Substitutions in a minibinder against thiosulfate:glutathione sulfurtransferase

A leucine on a helix of thiosulfate:glutathione sulfurtransferase lay at the heart of the site covered by a 91-residue minibinder, with alanines beside it and an arginine on another helix. The structures and all gains and losses in binding described here came from computation, not experiment.

Target: MAGAPTVSLPELRSLLASGRARLFDVRSREEAAAGTIPGALNIPVSELESALQMEPAAFQALYSAEKPKLEDEHLVFFCQMGKRGLQATQLARSLGYTGARNYAGAYREWLEKES

Starting binder: NYLDGLSGEEAEKARKEIKKTYKKIKKLEKRVYKDYKKTKNKKFKRQLRRLLKRIKAIKKLVKEKRLPAFVLKIALDIFRSEYNIKKRAAQ

In silico complex, binder last:
Amino acid sequence: MAGAPTVSLPELRSLLASGRARLFDVRSREEAAAGTIPGALNIPVSELESALQMEPAAFQALYSAEKPKLEDEHLVFFCQMGKRGLQATQLARSLGYTGARNYAGAYREWLEKES
Amino acid sequence: NYLDGLSGEEAEKARKEIKKTYKKIKKLEKRVYKDYKKTKNKKFKRQLRRLLKRIKAIKKLVKEKRLPAFVLKIALDIFRSEYNIKKRAAQ
Repeated sequence: MAGAPTVSLPELRSLLASGRARLFDVRSREEAAAGTIPGALNIPVSELESALQMEPAAFQALYSAEKPKLEDEHLVFFCQMGKRGLQATQLARSLGYTGARNYAGAYREWLEKES
Repeated sequence: NYLDGLSGEEAEKARKEIKKTYKKIKKLEKRVYKDYKKTKNKKFKRQLRRLLKRIKAIKKLVKEKRLPAFVLKIALDIFRSEYNIKKRAAQ
């Protein structure tokens, strides 16, 4: 199907600096434990649909963070190389999260340019 | 809504799965608490305290009959994975 909206590294930096973005690391728990983008919430892509469909109290208890609201404007998903991040963005948008975008440069780009 | 579509037989199967998974969460909680009391690693102790609080929050939602079985299974996977990852890091 069609691709998904993306966010570039410069845009991501701007959004994070202003506190306007929620960032989701959709890699495995092991990958995220080894390092992630500061402030990211790890929700592996394999459980993302379930996470976005559960009640907010359950989400808070499982992930120690507020469940994103459908109207939230800057929900940014990323993975290691881009593929899972695209999948996650498409999934979130299909569930009504129209503010979902893919950081297509992914953790690989972040490490290369921000490390 | 997963709850709205459940027949009597489906509802009973869901309750049995919740009971089974809840027992596993209680077993994990005991293991986490034992390590919490034993460890001298301050970072690991703080991580286990936070994990115990999250486990208790999930147990409360189960008692309030507010969790589908699939959510509780994800909870077990999360808590088990985080415990194992943090334990390895503390060794």

At the outset, binder Ile58 on helix 2 and Val71, Ile74, Ala75 and Ile78 on helix 3 surrounded that leucine, target Leu62, while binder Arg54 hydrogen-bonded to its backbone. Each mutant was made from and compared with the template, the best design so far. Substitutions were carried forward only where stated.

Changing isoleucine 78 to alanine was predicted to be highly advantageous. The isoleucine had rested against target Arg29, Leu62 and Tyr63, whereas alanine only grazed Arg29 and Leu62. Binder Glu82 gained a salt bridge to target Arg29, binder Phe79 replaced Ile74 and Ala75 against Leu62, and binder Ala57 met target Ala61. Removing bulk probably let the helix settle differently. This mutant became the template.

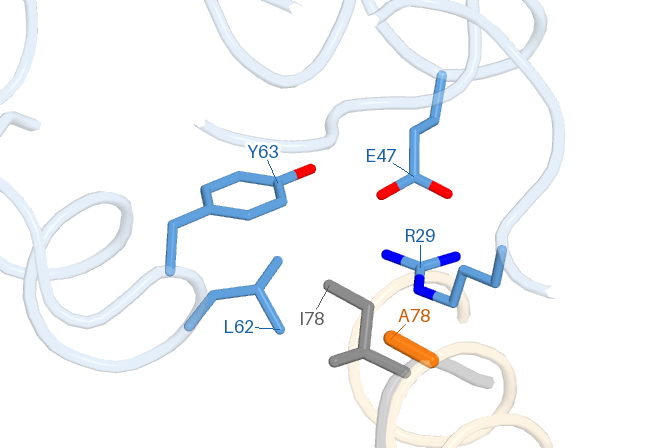
Isoleucine 78 to alanine, with the old side chain gray, the new one orange, and target Arg29, Glu47, Leu62 and Tyr63 blue. Dashes in these pictures mark polar contacts in a single prediction; only those that persist from model to model count as bonds in the text.

With isoleucine 74 to glutamate, the modelled interaction got weaker. Packing against target Glu47 gave way to a hydrogen bond with target Ser50, which may not have repaid the cost of bringing like charges together.

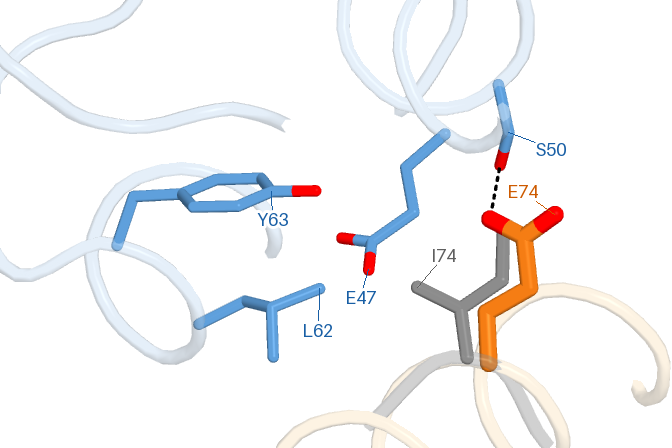
Isoleucine 74 to glutamate, near target Glu47 and Ser50.

Lysine 86 to alanine was predicted to be tolerated, leaving binding about the same. Neither side chain at this helix 3 position made lasting contact with the target.

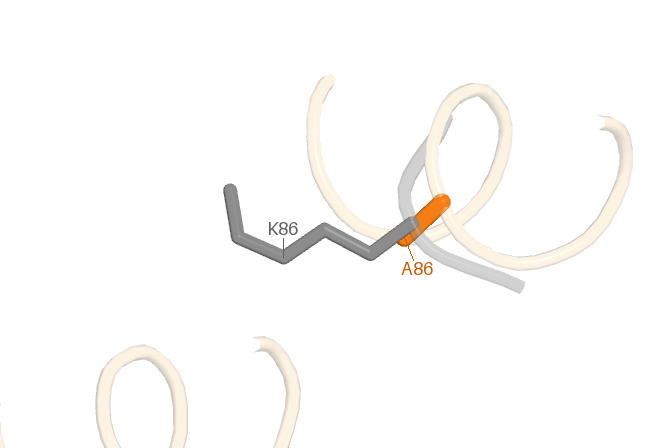
Lysine 86 to alanine, with no target residue close enough to draw.

A mutant combining arginine 54 to leucine, phenylalanine 70 to glutamine, alanine 75 to phenylalanine and arginine 88 to asparagine was predicted to bind far worse. The new Phe75 reached target Ala58, Ala61 and Leu62, but helix 2 lost packing and its hydrogen bond to Leu62, and Gln70 only brushed target Ser50. The large ring may have wedged helix 2 away, although its effect was not isolated.

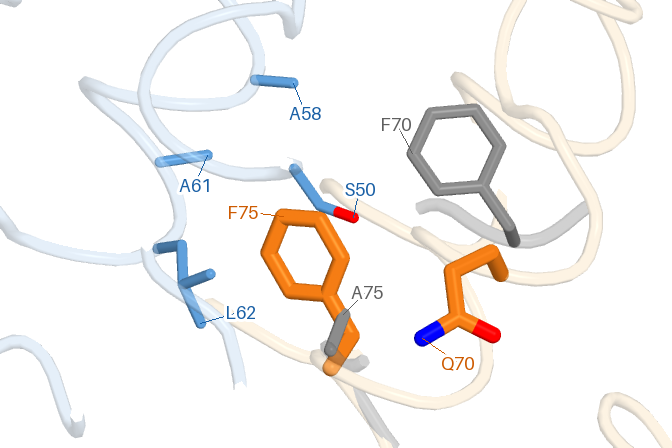
Alanine 75 to phenylalanine and phenylalanine 70 to glutamine, with target Ser50, Ala58, Ala61 and Leu62.

Together, leucine 72 to alanine, aspartate 77 to glutamate, alanine 78 to valine and isoleucine 85 to serine were predicted to be very damaging. Serine gave up the isoleucine's packing on target Arg29 and Glu30, and binder Glu77 approached the like charge of target Glu47. Despite new hydrogen bonds from Arg54, the binder lost its Phe79 contact and Glu82 salt bridge, perhaps because valine restored bulk at position 78.

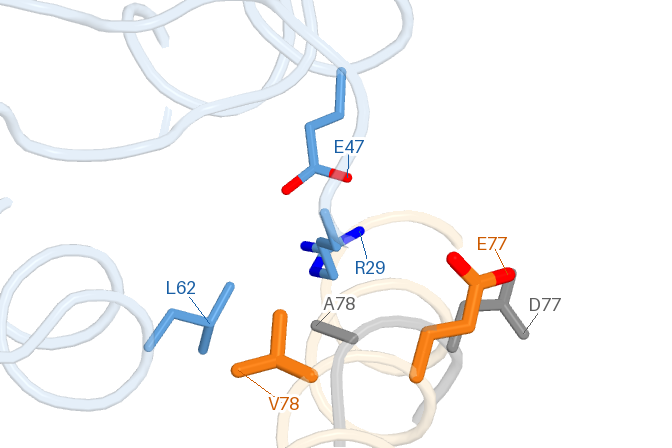
Alanine 78 to valine and aspartate 77 to glutamate, with target Arg29, Glu47 and Leu62.

The mutant carrying alanine 57 to leucine, isoleucine 58 to valine, phenylalanine 70 to tyrosine and serine 81 to alanine was predicted to bind more weakly. Tyrosine preserved the contact with target Ser50, but both altered helix 2 positions loosened against target Ala61. Helix 3 reverted toward its starting contacts, losing those of Phe79 and Glu82.

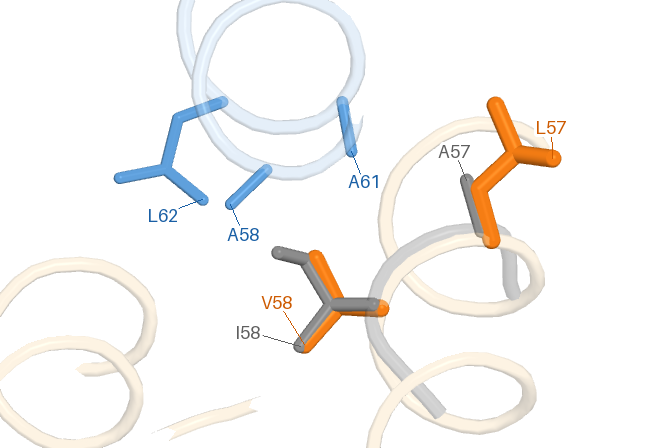
Isoleucine 58 to valine and alanine 57 to leucine, beside target Ala58, Ala61 and Leu62.

Tyrosine 2 to arginine, arginine 54 to glutamate, valine 71 to serine and serine 81 to asparagine made the modelled interaction much weaker. The mutant could not be placed reliably on the target. Losing the Arg54 hydrogen bond and the nonpolar contact of Val71 with target Met54 was a plausible cause.

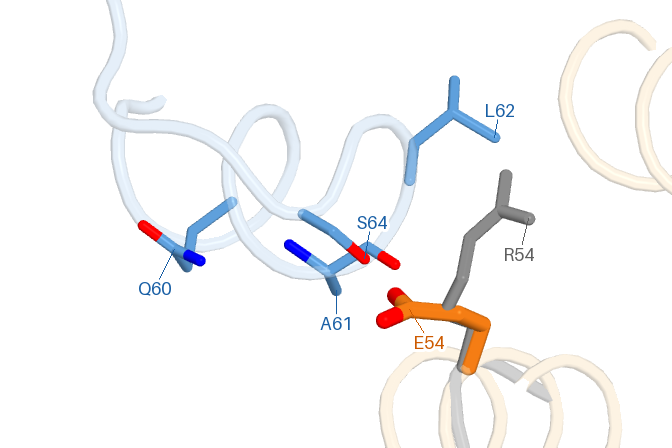
Arginine 54 to glutamate, overlaid on the template's pose, with target Gln60, Ala61, Leu62 and Ser64.

On its own, arginine 54 to alanine was predicted to be severely damaging. A methyl side chain could not hydrogen-bond to the backbone of target Leu62. The contacts of binder Phe79 and Glu82 vanished too, suggesting that this helix 2 arginine helped hold helix 3 in position on the target.

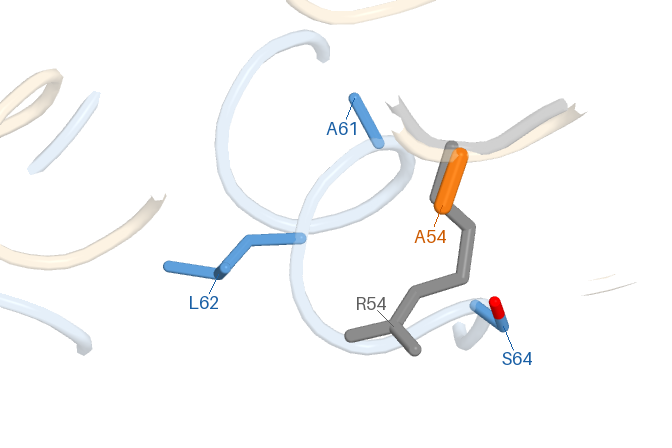
Arginine 54 to alanine, facing target Ala61, Leu62 and Ser64.

The phenylalanine 79 to tyrosine mutant was predicted to bind much more weakly. The ring left target Leu62 and merely skimmed Ala61, and the binder lost both the Arg54 hydrogen bond and the Glu82 salt bridge. The added hydroxyl probably lacked room or a polar partner.

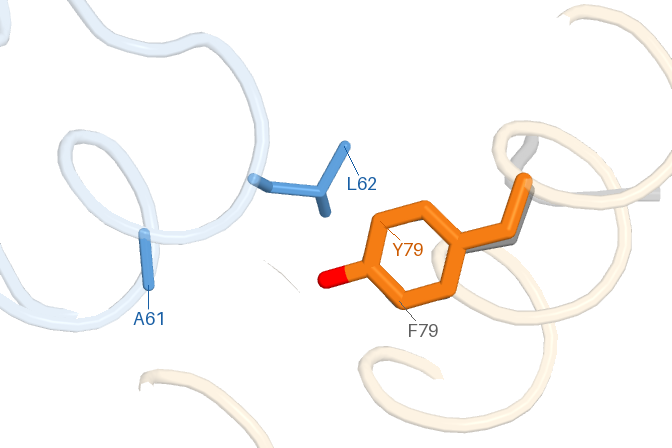
Phenylalanine 79 to tyrosine, with target Ala61 and Leu62.

Taken alone, alanine 57 to leucine was predicted to be damaging. Both side chains lay against target Ala61 and no other contact changed, so the contacts did not explain the result.

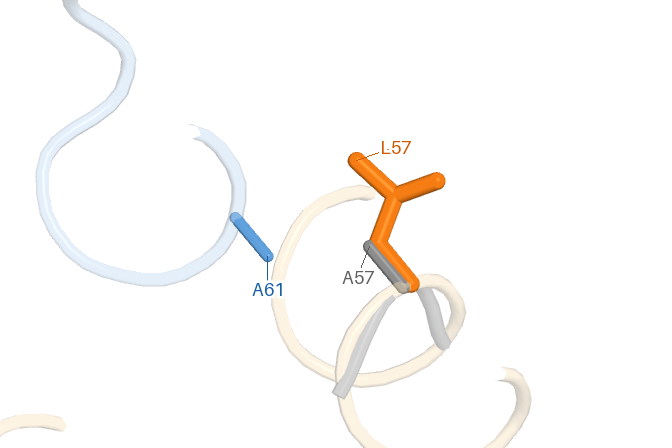
Alanine 57 to leucine, next to target Ala61.

After alanine 75 to valine, the modelled interaction was about as strong as before. Valine reached target Leu62 more fully, but binder Ala57 left target Ala61 and binder Phe70 left target Ser50. Gains and losses apparently cancelled.

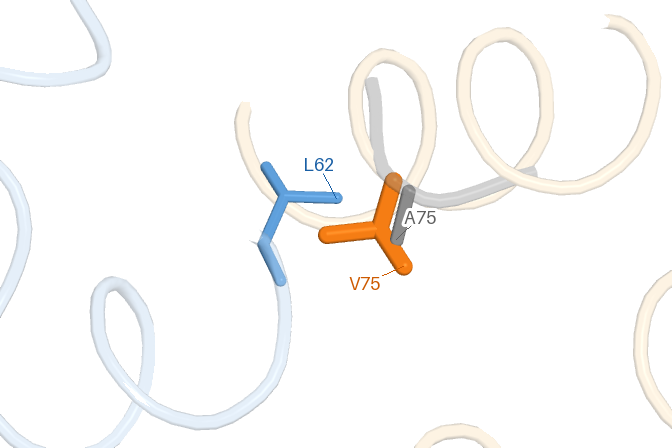
Alanine 75 to valine, next to target Leu62.

Arginine 54 to asparagine gave a mutant predicted to bind worse. The shorter amide hydrogen-bonded to target Ser64 and the Ala61 backbone in place of the Leu62 backbone, and the binder's Glu82 salt bridge broke. These substitute bonds may explain why asparagine cost less than alanine had.

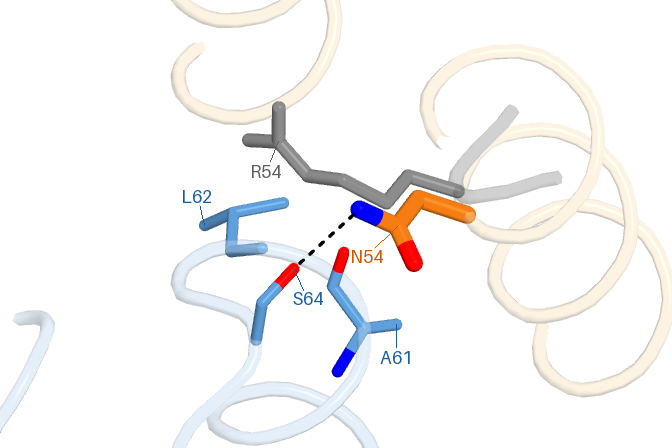
Arginine 54 to asparagine, with target Ala61, Leu62 and Ser64.

Tyrosine 2 to glutamate was predicted to be neutral. This loop position near the binder's amino terminus had no stable target contact in either form.

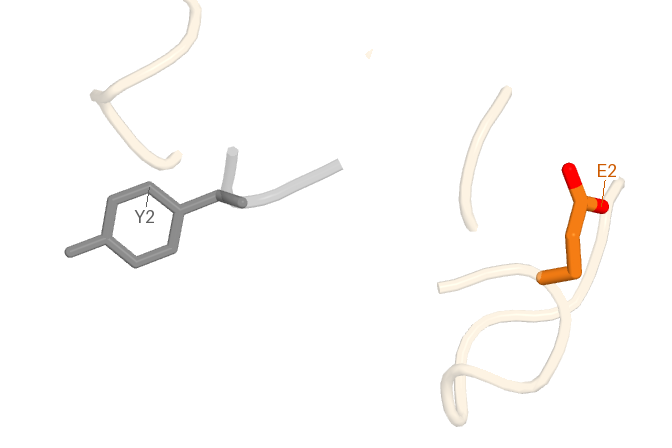
Tyrosine 2 to glutamate, with the template overlaid on the mutant's pose and no target residue in drawing range.

With proline 68 to serine, alanine 69 to proline, phenylalanine 70 to lysine and lysine 86 to alanine, the binder was predicted to bind more tightly. Lys70 only brushed target Ser50, where phenylalanine had packed, and the other positions stayed off the target, so the contacts offered no explanation. Proline often suits the first turn of a helix and may have done so in helix 3, but no single substitution could be credited. This mutant became the template, with all four retained.

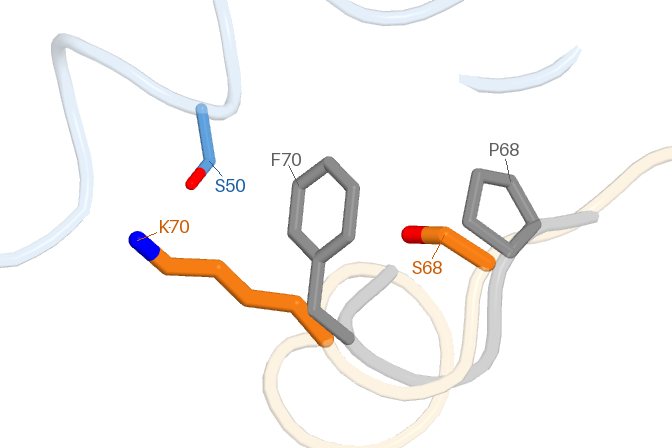
Phenylalanine 70 to lysine and proline 68 to serine, with target Ser50.

On this template, phenylalanine 79 to leucine was predicted to be tolerated. Position 79 lost its hold on target Leu62, but binder Ile58 and Ala75 moved against that residue and seemingly compensated.

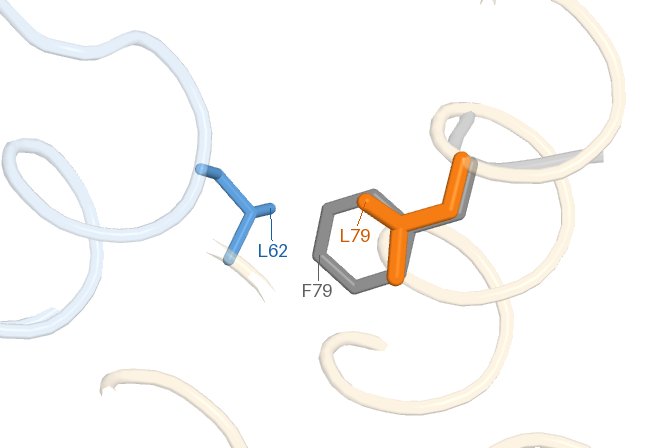
Phenylalanine 79 to leucine, near target Leu62.

The modelled interaction became far weaker with alanine 57 to glutamate, leucine 61 to valine, isoleucine 74 to tyrosine and isoleucine 85 to glutamate. No dependable bound arrangement emerged. All the replaced residues had packed against the target, so new charges and altered shapes may have spoiled several patches at once.

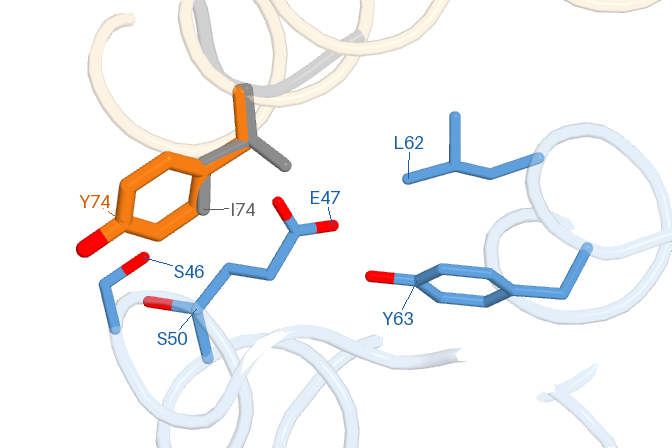
Isoleucine 74 to tyrosine, overlaid on the template's pose, with target Ser46, Glu47, Ser50, Leu62 and Tyr63.

A mutant with aspartate 4 to glutamate, leucine 67 to isoleucine, lysine 70 to phenylalanine and alanine 78 to threonine was predicted to bind worse. Threonine hydrogen-bonded to target Arg29 and packed against it and Leu62, while Phe70 regained target Ser50. However, binder Arg66 lost a salt bridge to target Glu55, and binder Ile74 left target Glu47. Bulk at position 78 may again have been costly, though the other substitutions could have contributed.

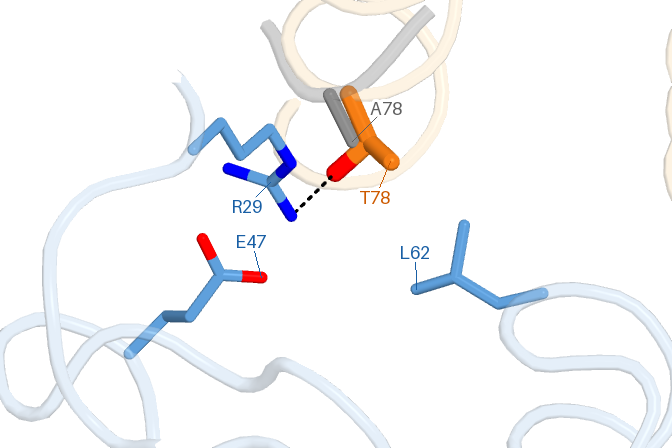
Alanine 78 to threonine, with target Arg29, Glu47 and Leu62.

Isoleucine 58 to leucine, leucine 61 to methionine, serine 81 to tyrosine and isoleucine 85 to glutamine were predicted to be tolerated as a set. Methionine kept the leucine's contacts with target Ala57 and Ala58, and Tyr81 took over from Ile85 against target Arg29 and Glu30. The binder's Glu82 salt bridge was lost, possibly offset by new hydrogen bonds from Arg54 to target Ala61 and Ser64.

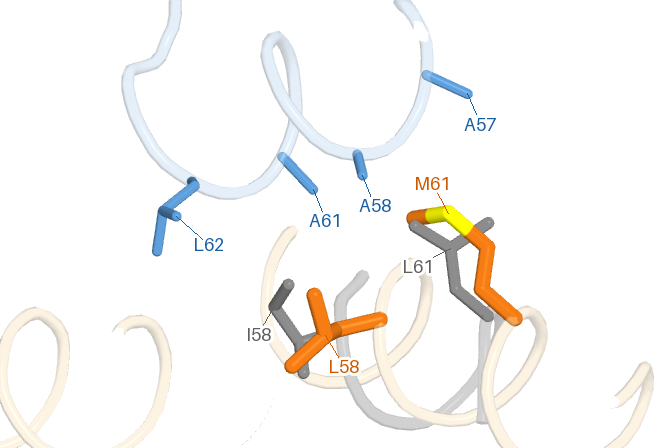
Leucine 61 to methionine and isoleucine 58 to leucine, with target Ala57, Ala58, Ala61 and Leu62.

The best design overall carried proline 68 to serine, alanine 69 to proline, phenylalanine 70 to lysine, isoleucine 78 to alanine and lysine 86 to alanine. It was predicted to bind far better than the starting binder, and its interface was modelled with confidence.

Final binder: NYLDGLSGEEAEKARKEIKKTYKKIKKLEKRVYKDYKKTKNKKFKRQLRRLLKRIKAIKKLVKEKRLSPKVLKIALDAFRSEYNIAKRAAQ

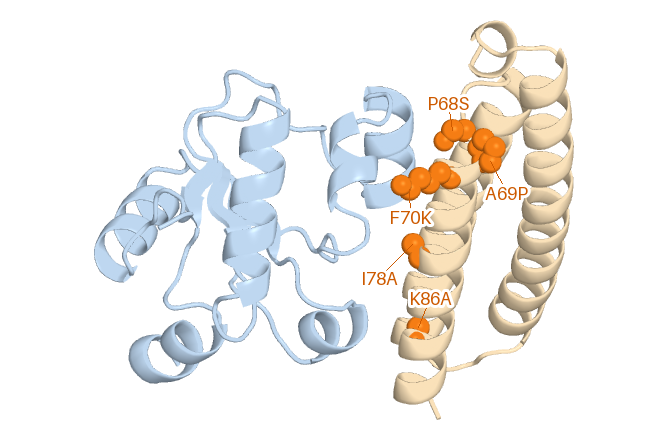
The final complex, with the target pale blue, the binder pale orange and side chains that differ from the start as orange spheres.

Against this target, the predictions favored an arginine at binder position 54 to reach the backbone of target Leu62, and a small side chain at 78, which accompanied the pairing of binder Glu82 with target Arg29. They favored nonpolar cover for the target's alanines from binder Ala57, Ile58 and Leu61, and for target Leu62 from binder Phe79 or its neighbours. Around that core, binder Val71 met target Met54, binder Ile74 met target Glu47, binder Arg66 paired with target Glu55, and a sizeable side chain at 85 or 81 lay along target Arg29 and Glu30. They disfavored shortening Arg54, isoleucine at 78, leucine at 57, a negative charge at 74 and a hydroxyl on the ring at 79.